The target is a bacterial DksA C4-type domain-containing protein: MMANPAWKPPLLRKGKEVAELLEAVLWGKEVDLACLPAPASPGEDPELRLRSFLEQIDRAIKAFDTDQYGRCECCGVDLDHLAMDQQPWLARCPAHTGRWAS

The starting design is a 92-residue minibinder: SLLAVKKAIERLKEYLKNLEEDIKNYDASPEYKKAAKELKNIIEYLDKKLEEGKMSKKLQRVVDVMSSAAMGGFMAPERIVRTLQRAIKENQ

This is the structural model for those sequences.
């Protein structure tokens, strides 16, 4: 499957949004974390959540530069289009997302 | 950790090299050239403070975040410089 370039601009916009939120947190401001894709683990630091998501977005964007976007970073299978439409930062198929703890 | 901060400073050095290459290859604005020059001064300061053990935890956090934003293309170089300068001022 060829990478869909339509997913890259939304990824970059999300990365910029997350970077702005992270900067606000660095200066002690309250931020709305509703834009994050999953709820935090209990007690998880908001700054760590934002840093982790920014790294995930960065990895997804870099996958375009290496023609790996839309493929599992572990095994290379094509990722589901519906999943990518909802979460364009996904880099792993269901077998490698940790749902199958191995 | 101090290793994580050292790696973040190395990311800023790589970012500066990219900015300097852009300036060499393009007719960059005065603001862009100023940001690259200021970033070079910031990196020298950060290296020195890291070696001296005089980086506050706040400065370390800001350096880590800004290095990631810089290398990811998520923030303009002028903004990265202003944020780092603010954190450095508060470290003193």
């Amino acid at each position: 499957m060829m990478a869909n370039p339509a997913w890259k601009p939304p990824l970059l916009r999300k990365g910029k949004e997350v970077a702005e939120l992270l900067e606000a947190v660095l200066w002690g401001k309250e931020v709305d974390l509703a834009c994050l894709p999953a709820p935090a683990s209990p007690g998880e630091d908001p700054e760590l959540r934002l840093r982790s998501f920014l790294e995930q977005i960065d990895r997804a964007i870099k996958a375009f530069d290496t023609d790996q976007y839309g493929r599992c970073e572990c095994c290379g299978v094509d990722l589901d289009h519906l999943a990518m439409d909802q979460q364009p930062w996904l880099a792993r198929c269901p077998a490698h997302t940790g749902r199958w703890a191995s | 950790s101090l290793l994580a901060v050292k790696k973040a400073i190395e990311r800023l050095k790589e970012y500066l090299k990219n900015l300097e290459e852009d300036i060499k290859n393009y007719d960059a604005s005065p603001e862009y050239k100023k940001a690259a020059k200021e970033l070079k001064n910031i990196i020298e300061y950060l290296d020195k403070k890291l070696e001296e053990g005089k980086m506050s935890k706040k400065l370390q956090r800001v350096v880590d975040v800004m290095s990631s934003a810089a290398m990811g293309g998520f923030m303009a170089p002028e903004r990265i410089v202003r944020t780092l300068q603010r954190a450095i001022k508060e470290n003193q």

The site is helical. The target presents nonpolar side chains, including Leu12, Ala19, Leu22, Leu26, Trp27, Leu54 and Ile61, among charged ones such as Glu20, Glu23, Glu47, Arg51 and Asp58. The binder meets them from its third, fourth and fifth helices and a connecting loop. All structures and binding effects described here are computed, not measured.

## Positions 31 and 79

What happens with E31V in the binder's second helix and R79K in its fifth? Predicted affinity is about the same, and the parent sequence stays. Position 31 makes no lasting target contact with either side chain. Lys79 keeps the salt bridge that Arg79 makes to target Glu23, suggesting that either positive group can serve.

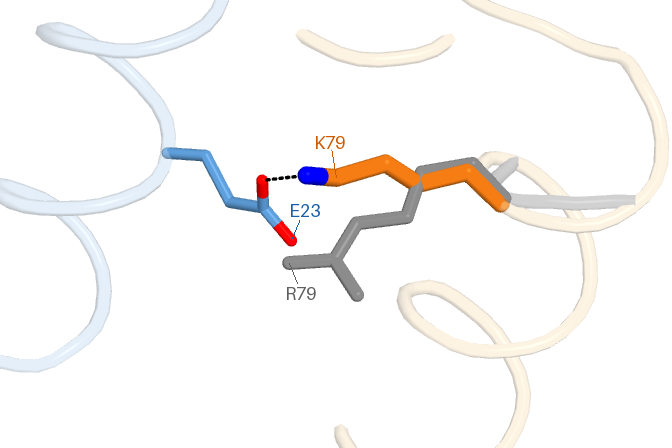
R79K beside target Glu23, with the old side chain gray, the new one orange and target residues blue. Only one of the repeated predictions is pictured each time, with dashes for its possible hydrogen bonds; the text follows the consensus of the predictions, so the two can differ.

## Positions 61 and 71

How do R61K in the third helix and M71I in the fourth fare together? Predicted binding hardly moves, so neither is kept. Binder Lys61 preserves the arginine's salt bridge to target Glu47, while position 71 only grazes target Lys62 before and after.

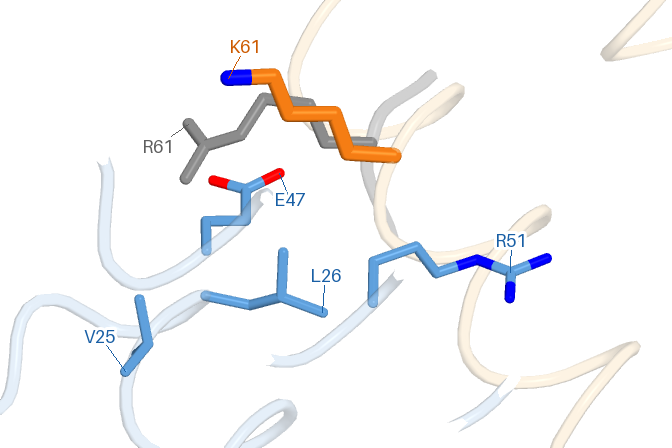
R61K with target Val25, Leu26, Glu47 and Arg51.

## Positions 64 and 79

What follows from pairing D64E, in the third helix, with R79P? Predicted affinity decreases, and both are dropped. Binder Glu64 still forms the aspartate's salt bridge with target Arg51, but Pro79 loses the one to target Glu23. Proline has no charge and can disturb a helix, making it the likelier cause, though this design cannot separate the two.

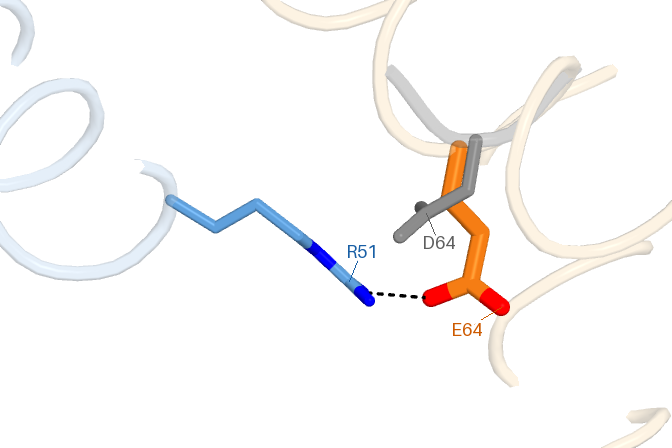
D64E beside target Arg51.

## Position 64

What does D64L do alone? Predicted affinity holds level, and the parent sequence remains. Leucine trades the salt bridge for packing against target Arg51, while binder Ser68 gains a hydrogen bond to target Glu55 and binder Arg79 a salt bridge to target Glu20. The charge at position 64 appears replaceable.

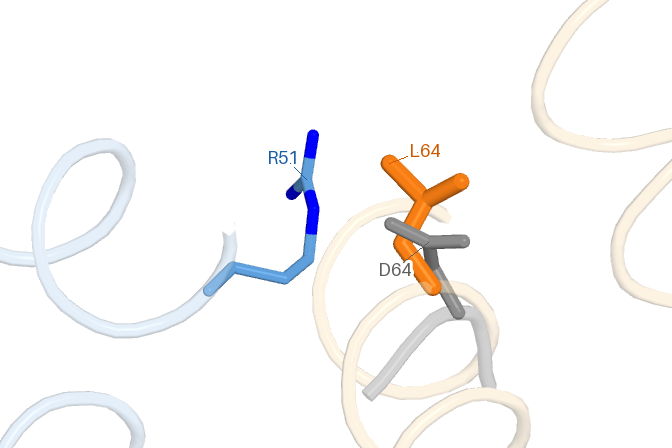
D64L beside target Arg51.

## Position 75

How does the complex respond to M75K, in the loop after the fourth helix? The change is predicted to weaken binding greatly and is discarded. Binder Met75 rests against target Ala19; with lysine, the model finds no reliable bound arrangement. There are no new contacts to interpret, but placing a charge against this nonpolar spot is plausibly costly.

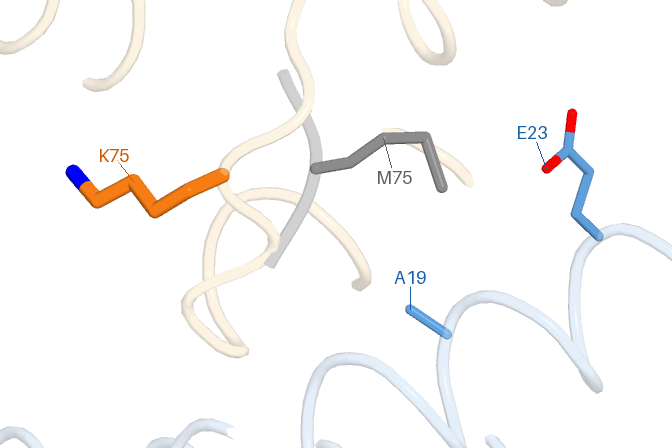
M75K with target Ala19 and Glu23.

## Position 74

What is the effect of F74M in the fourth helix? Predicted affinity falls, so phenylalanine stays. The binder's ring lies among target Leu12, Gly15, Leu54, Ile57, Asp58 and Ile61. Methionine loses touch with Leu12 and Ile57, suggesting that a slender, flexible chain fills this pocket less well than a broad ring.

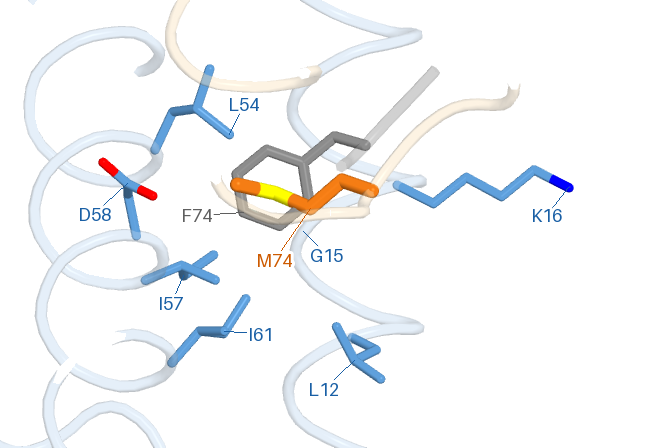
F74M with target Leu12, Gly15, Leu54, Ile57, Asp58 and Ile61.

## Position 74 again

And what about F74S? This design is predicted to bind more weakly and is set aside. Binder Ser74 touches target Gly15 and hydrogen-bonds to target Asp58, but gives up the pocket's leucines and isoleucines. The polar bonds apparently cannot repay the lost nonpolar packing.

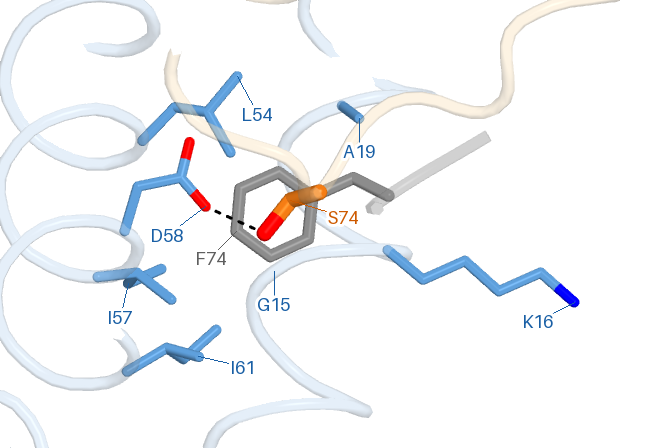
F74S with target Gly15, Leu54, Ile57, Asp58 and Ile61.

## Positions 61 and 73

What comes of R61L with G73E, in the fourth helix? Predicted affinity decreases, and neither is retained. Binder Leu61 packs against target Leu26 but gives up the salt bridge to target Glu47. Binder Glu73, like the glycine before it, only brushes target Lys16. Either the lost bridge or the added negative charge could be responsible.

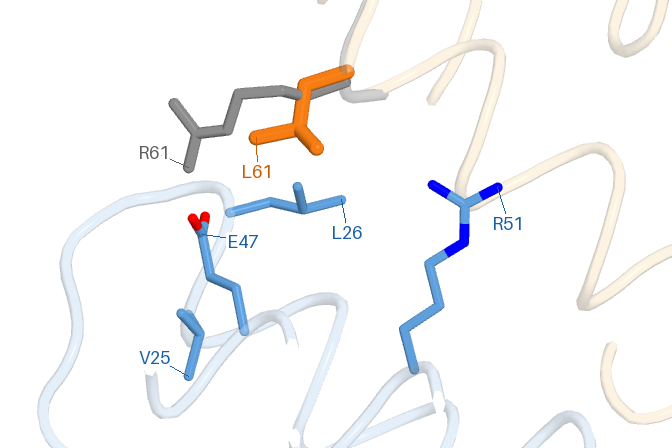
R61L with target Val25, Leu26, Glu47 and Arg51.

## Position 68

What does S68M do in the loop before the fourth helix? Predicted affinity increases, and this design becomes the parent sequence. Binder Ser68 scarcely reaches target Leu54, whereas methionine lies against Arg51, Leu54 and Glu55. Its length probably lets it cover the leucine and the carbon stems of the charged residues. Binder Met66 also gains packing on target Glu23, and binder Arg79 a salt bridge to target Glu20.

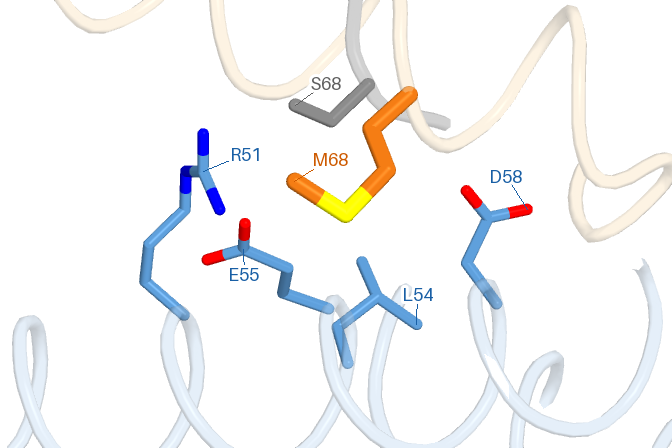
S68M with target Arg51, Leu54, Glu55 and Asp58.

## Positions 69 and 83

With Met68 in place, how do A69P in the fourth helix and T83N in the fifth fare? The pair is predicted to strengthen binding, and both join the parent sequence. Binder Thr83 hydrogen-bonds to target Glu23 and packs on target Trp27; asparagine's amide hydrogen-bonds to both.

Binder Pro69 loses alanine's faint touch on target Ala19, yet neighboring Ala70 gains packing on target Leu54 and Asp58, while binder Glu90 loses its packing on Trp27. Proline may set the backbone near the helix start, but neither change can be credited alone.

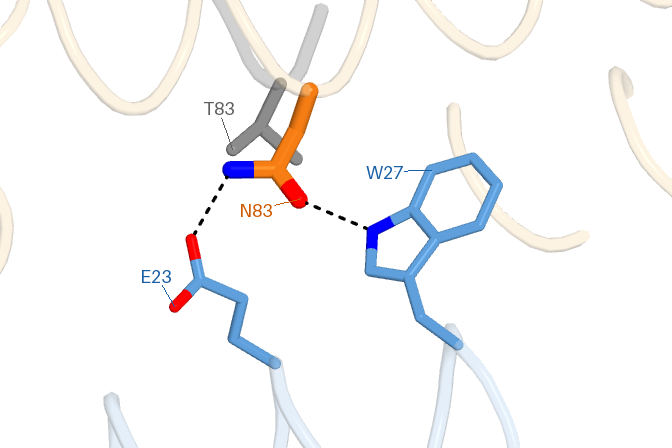
T83N with target Glu23 and Trp27.

## Positions 70 and 73

What happens when the fourth helix takes A70G and G73R? Predicted affinity is essentially unchanged, and the parent sequence stands. Binder Arg73 adds packing on target Leu12 and Ile61 and a salt bridge to target Asp58. However, Gly70 gives up alanine's packing on target Leu54, Glu55 and Asp58, and binder Met71 and Phe74 lose some contacts. Gains and losses may cancel.

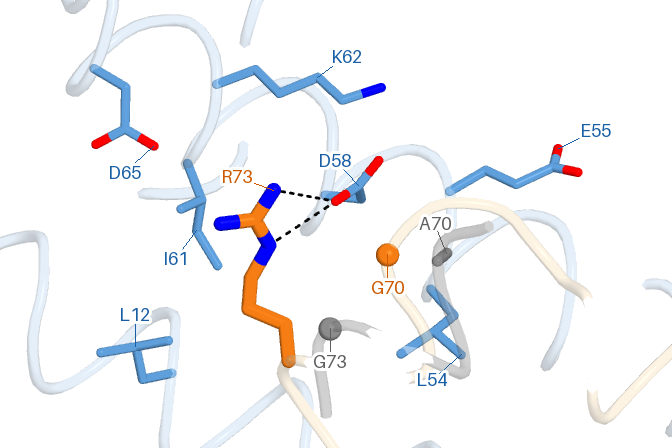
G73R and A70G with target Leu12, Leu54, Glu55, Asp58 and Ile61.

## Position 79

How does R79H fare? Predicted affinity falls, so arginine stays. In this parent sequence, binder Arg79 forms salt bridges with target Glu20 and Glu23. Histidine, shorter and mostly uncharged, only hydrogen-bonds to and packs on Glu23. Taken with the lysine and proline designs, this suggests a preference for a long, positive side chain.

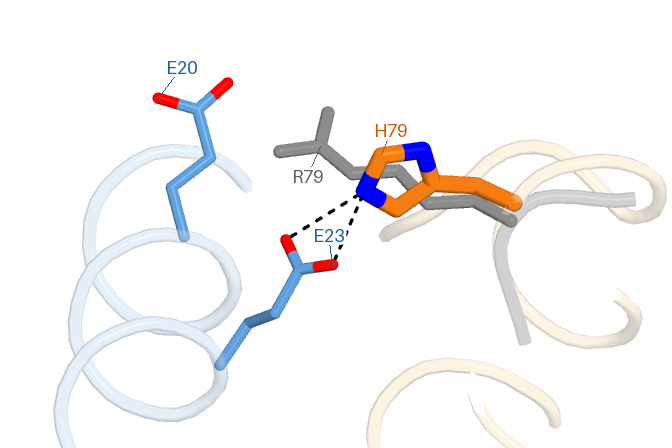
R79H with target Glu20 and Glu23.

## Position 71

What does M71I do by itself? Predicted binding stays much the same, and the change is not kept. Binder Met71 now lies against target Ala19, Leu22 and Leu54, while the shorter, branched isoleucine reaches only Leu54. The contacts do not explain why this loss costs so little.

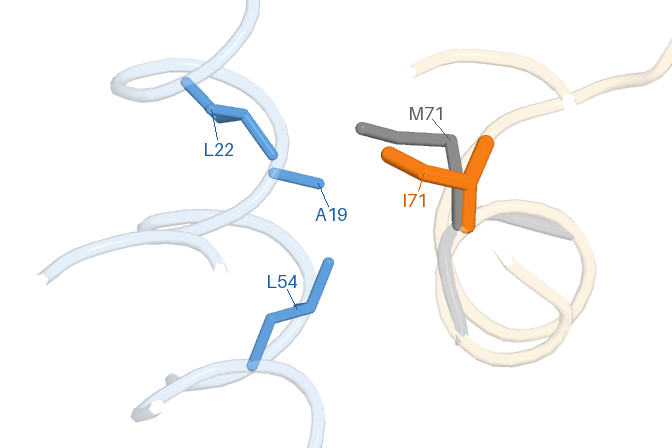
M71I with target Ala19, Leu22 and Leu54.

## Position 70

And A70G alone? Predicted affinity shows no clear shift, leaving the parent sequence in place. Glycine again surrenders alanine's packing, while binder Met68 picks up contact with target Leu54, perhaps compensating. Since A70G is neutral alone, the earlier G73R seems to have had little loss to offset, and so to add little itself.

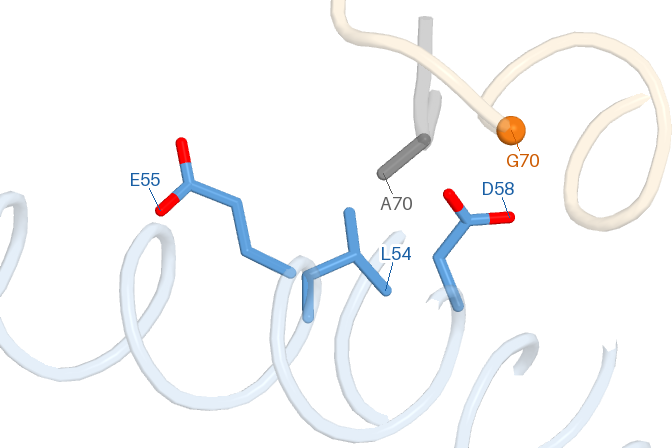
A70G with target Leu54, Glu55 and Asp58.

## Positions 86 and 90

What follows from R86S and E90R in the fifth helix? The design is predicted to bind more weakly, and both are dropped. Binder Ser86 still touches target Trp27, and Arg90 packs on it where glutamate barely did. But binder Lys58 loses its packing on Trp27 and its hydrogen bond to the backbone of target Leu26. Rearrangement around the tryptophan may explain the decline, with neither change singled out.

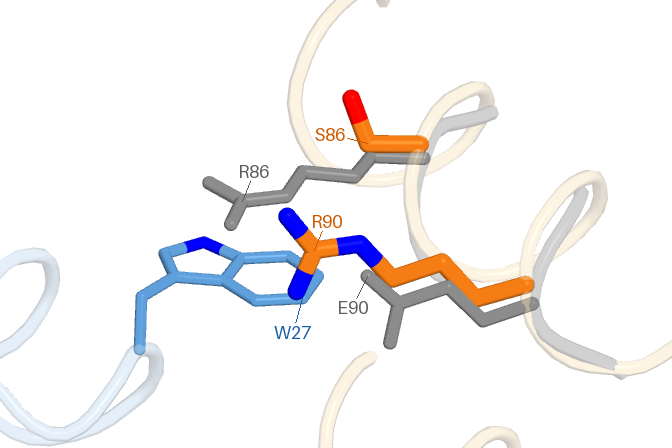
R86S and E90R beside target Trp27.

## Position 82

What is the effect of R82A, also in the fifth helix? Predicted affinity stays about level, and the parent sequence is retained. Neither side chain makes lasting contact with the target, which fits the outcome.

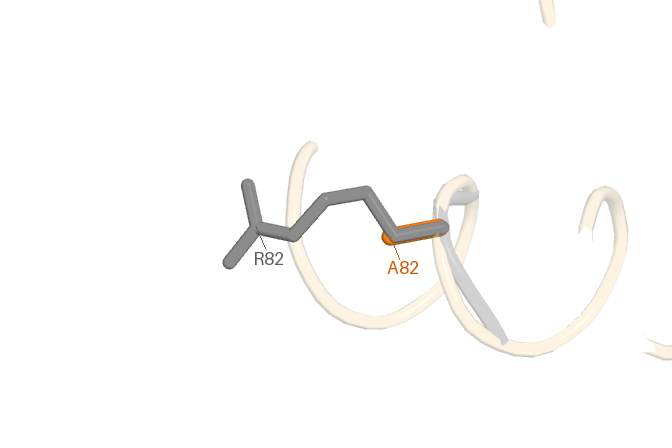
R82A, with no target residue close enough to be drawn.

## What this target wants

The best design carries S68M, A69P and T83N and is predicted to bind more tightly than the start, with a confidently modelled interface: SLLAVKKAIERLKEYLKNLEEDIKNYDASPEYKKAAKELKNIIEYLDKKLEEGKMSKKLQRVVDVMSMPAMGGFMAPERIVRNLQRAIKENQ

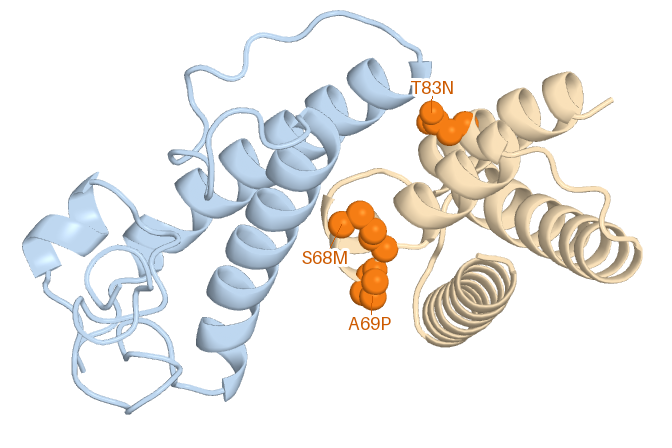
The final complex, with the target pale blue, the binder pale orange and side chains that differ from the start as orange spheres.

The predictions favor a nonpolar center on the binder: aromatic Phe74 in the pocket lined by target Leu12, Leu54, Ile57 and Ile61, Met75 against target Ala19, and a long Met68 beside target Arg51 and Glu55. Binder Val62 and Val65 cover target Leu26 throughout most designs, though neither is tested directly.

Around that center, they favor a long, positive side chain at binder position 79, facing target Glu20 and Glu23, and Asn83 bonding to target Glu23 and Trp27, supported only in combination with Pro69. A positive residue at binder position 61, facing target Glu47, also looks worth keeping, on less direct evidence. Binder positions 64, 70, 71 and 82 tolerate the single changes tried.

The predictions argue most strongly against lysine at binder position 75. They also disfavor replacing the ring at 74 with a slimmer or polar side chain, giving up the charge at 79, and combining R86S with E90R beside target Trp27.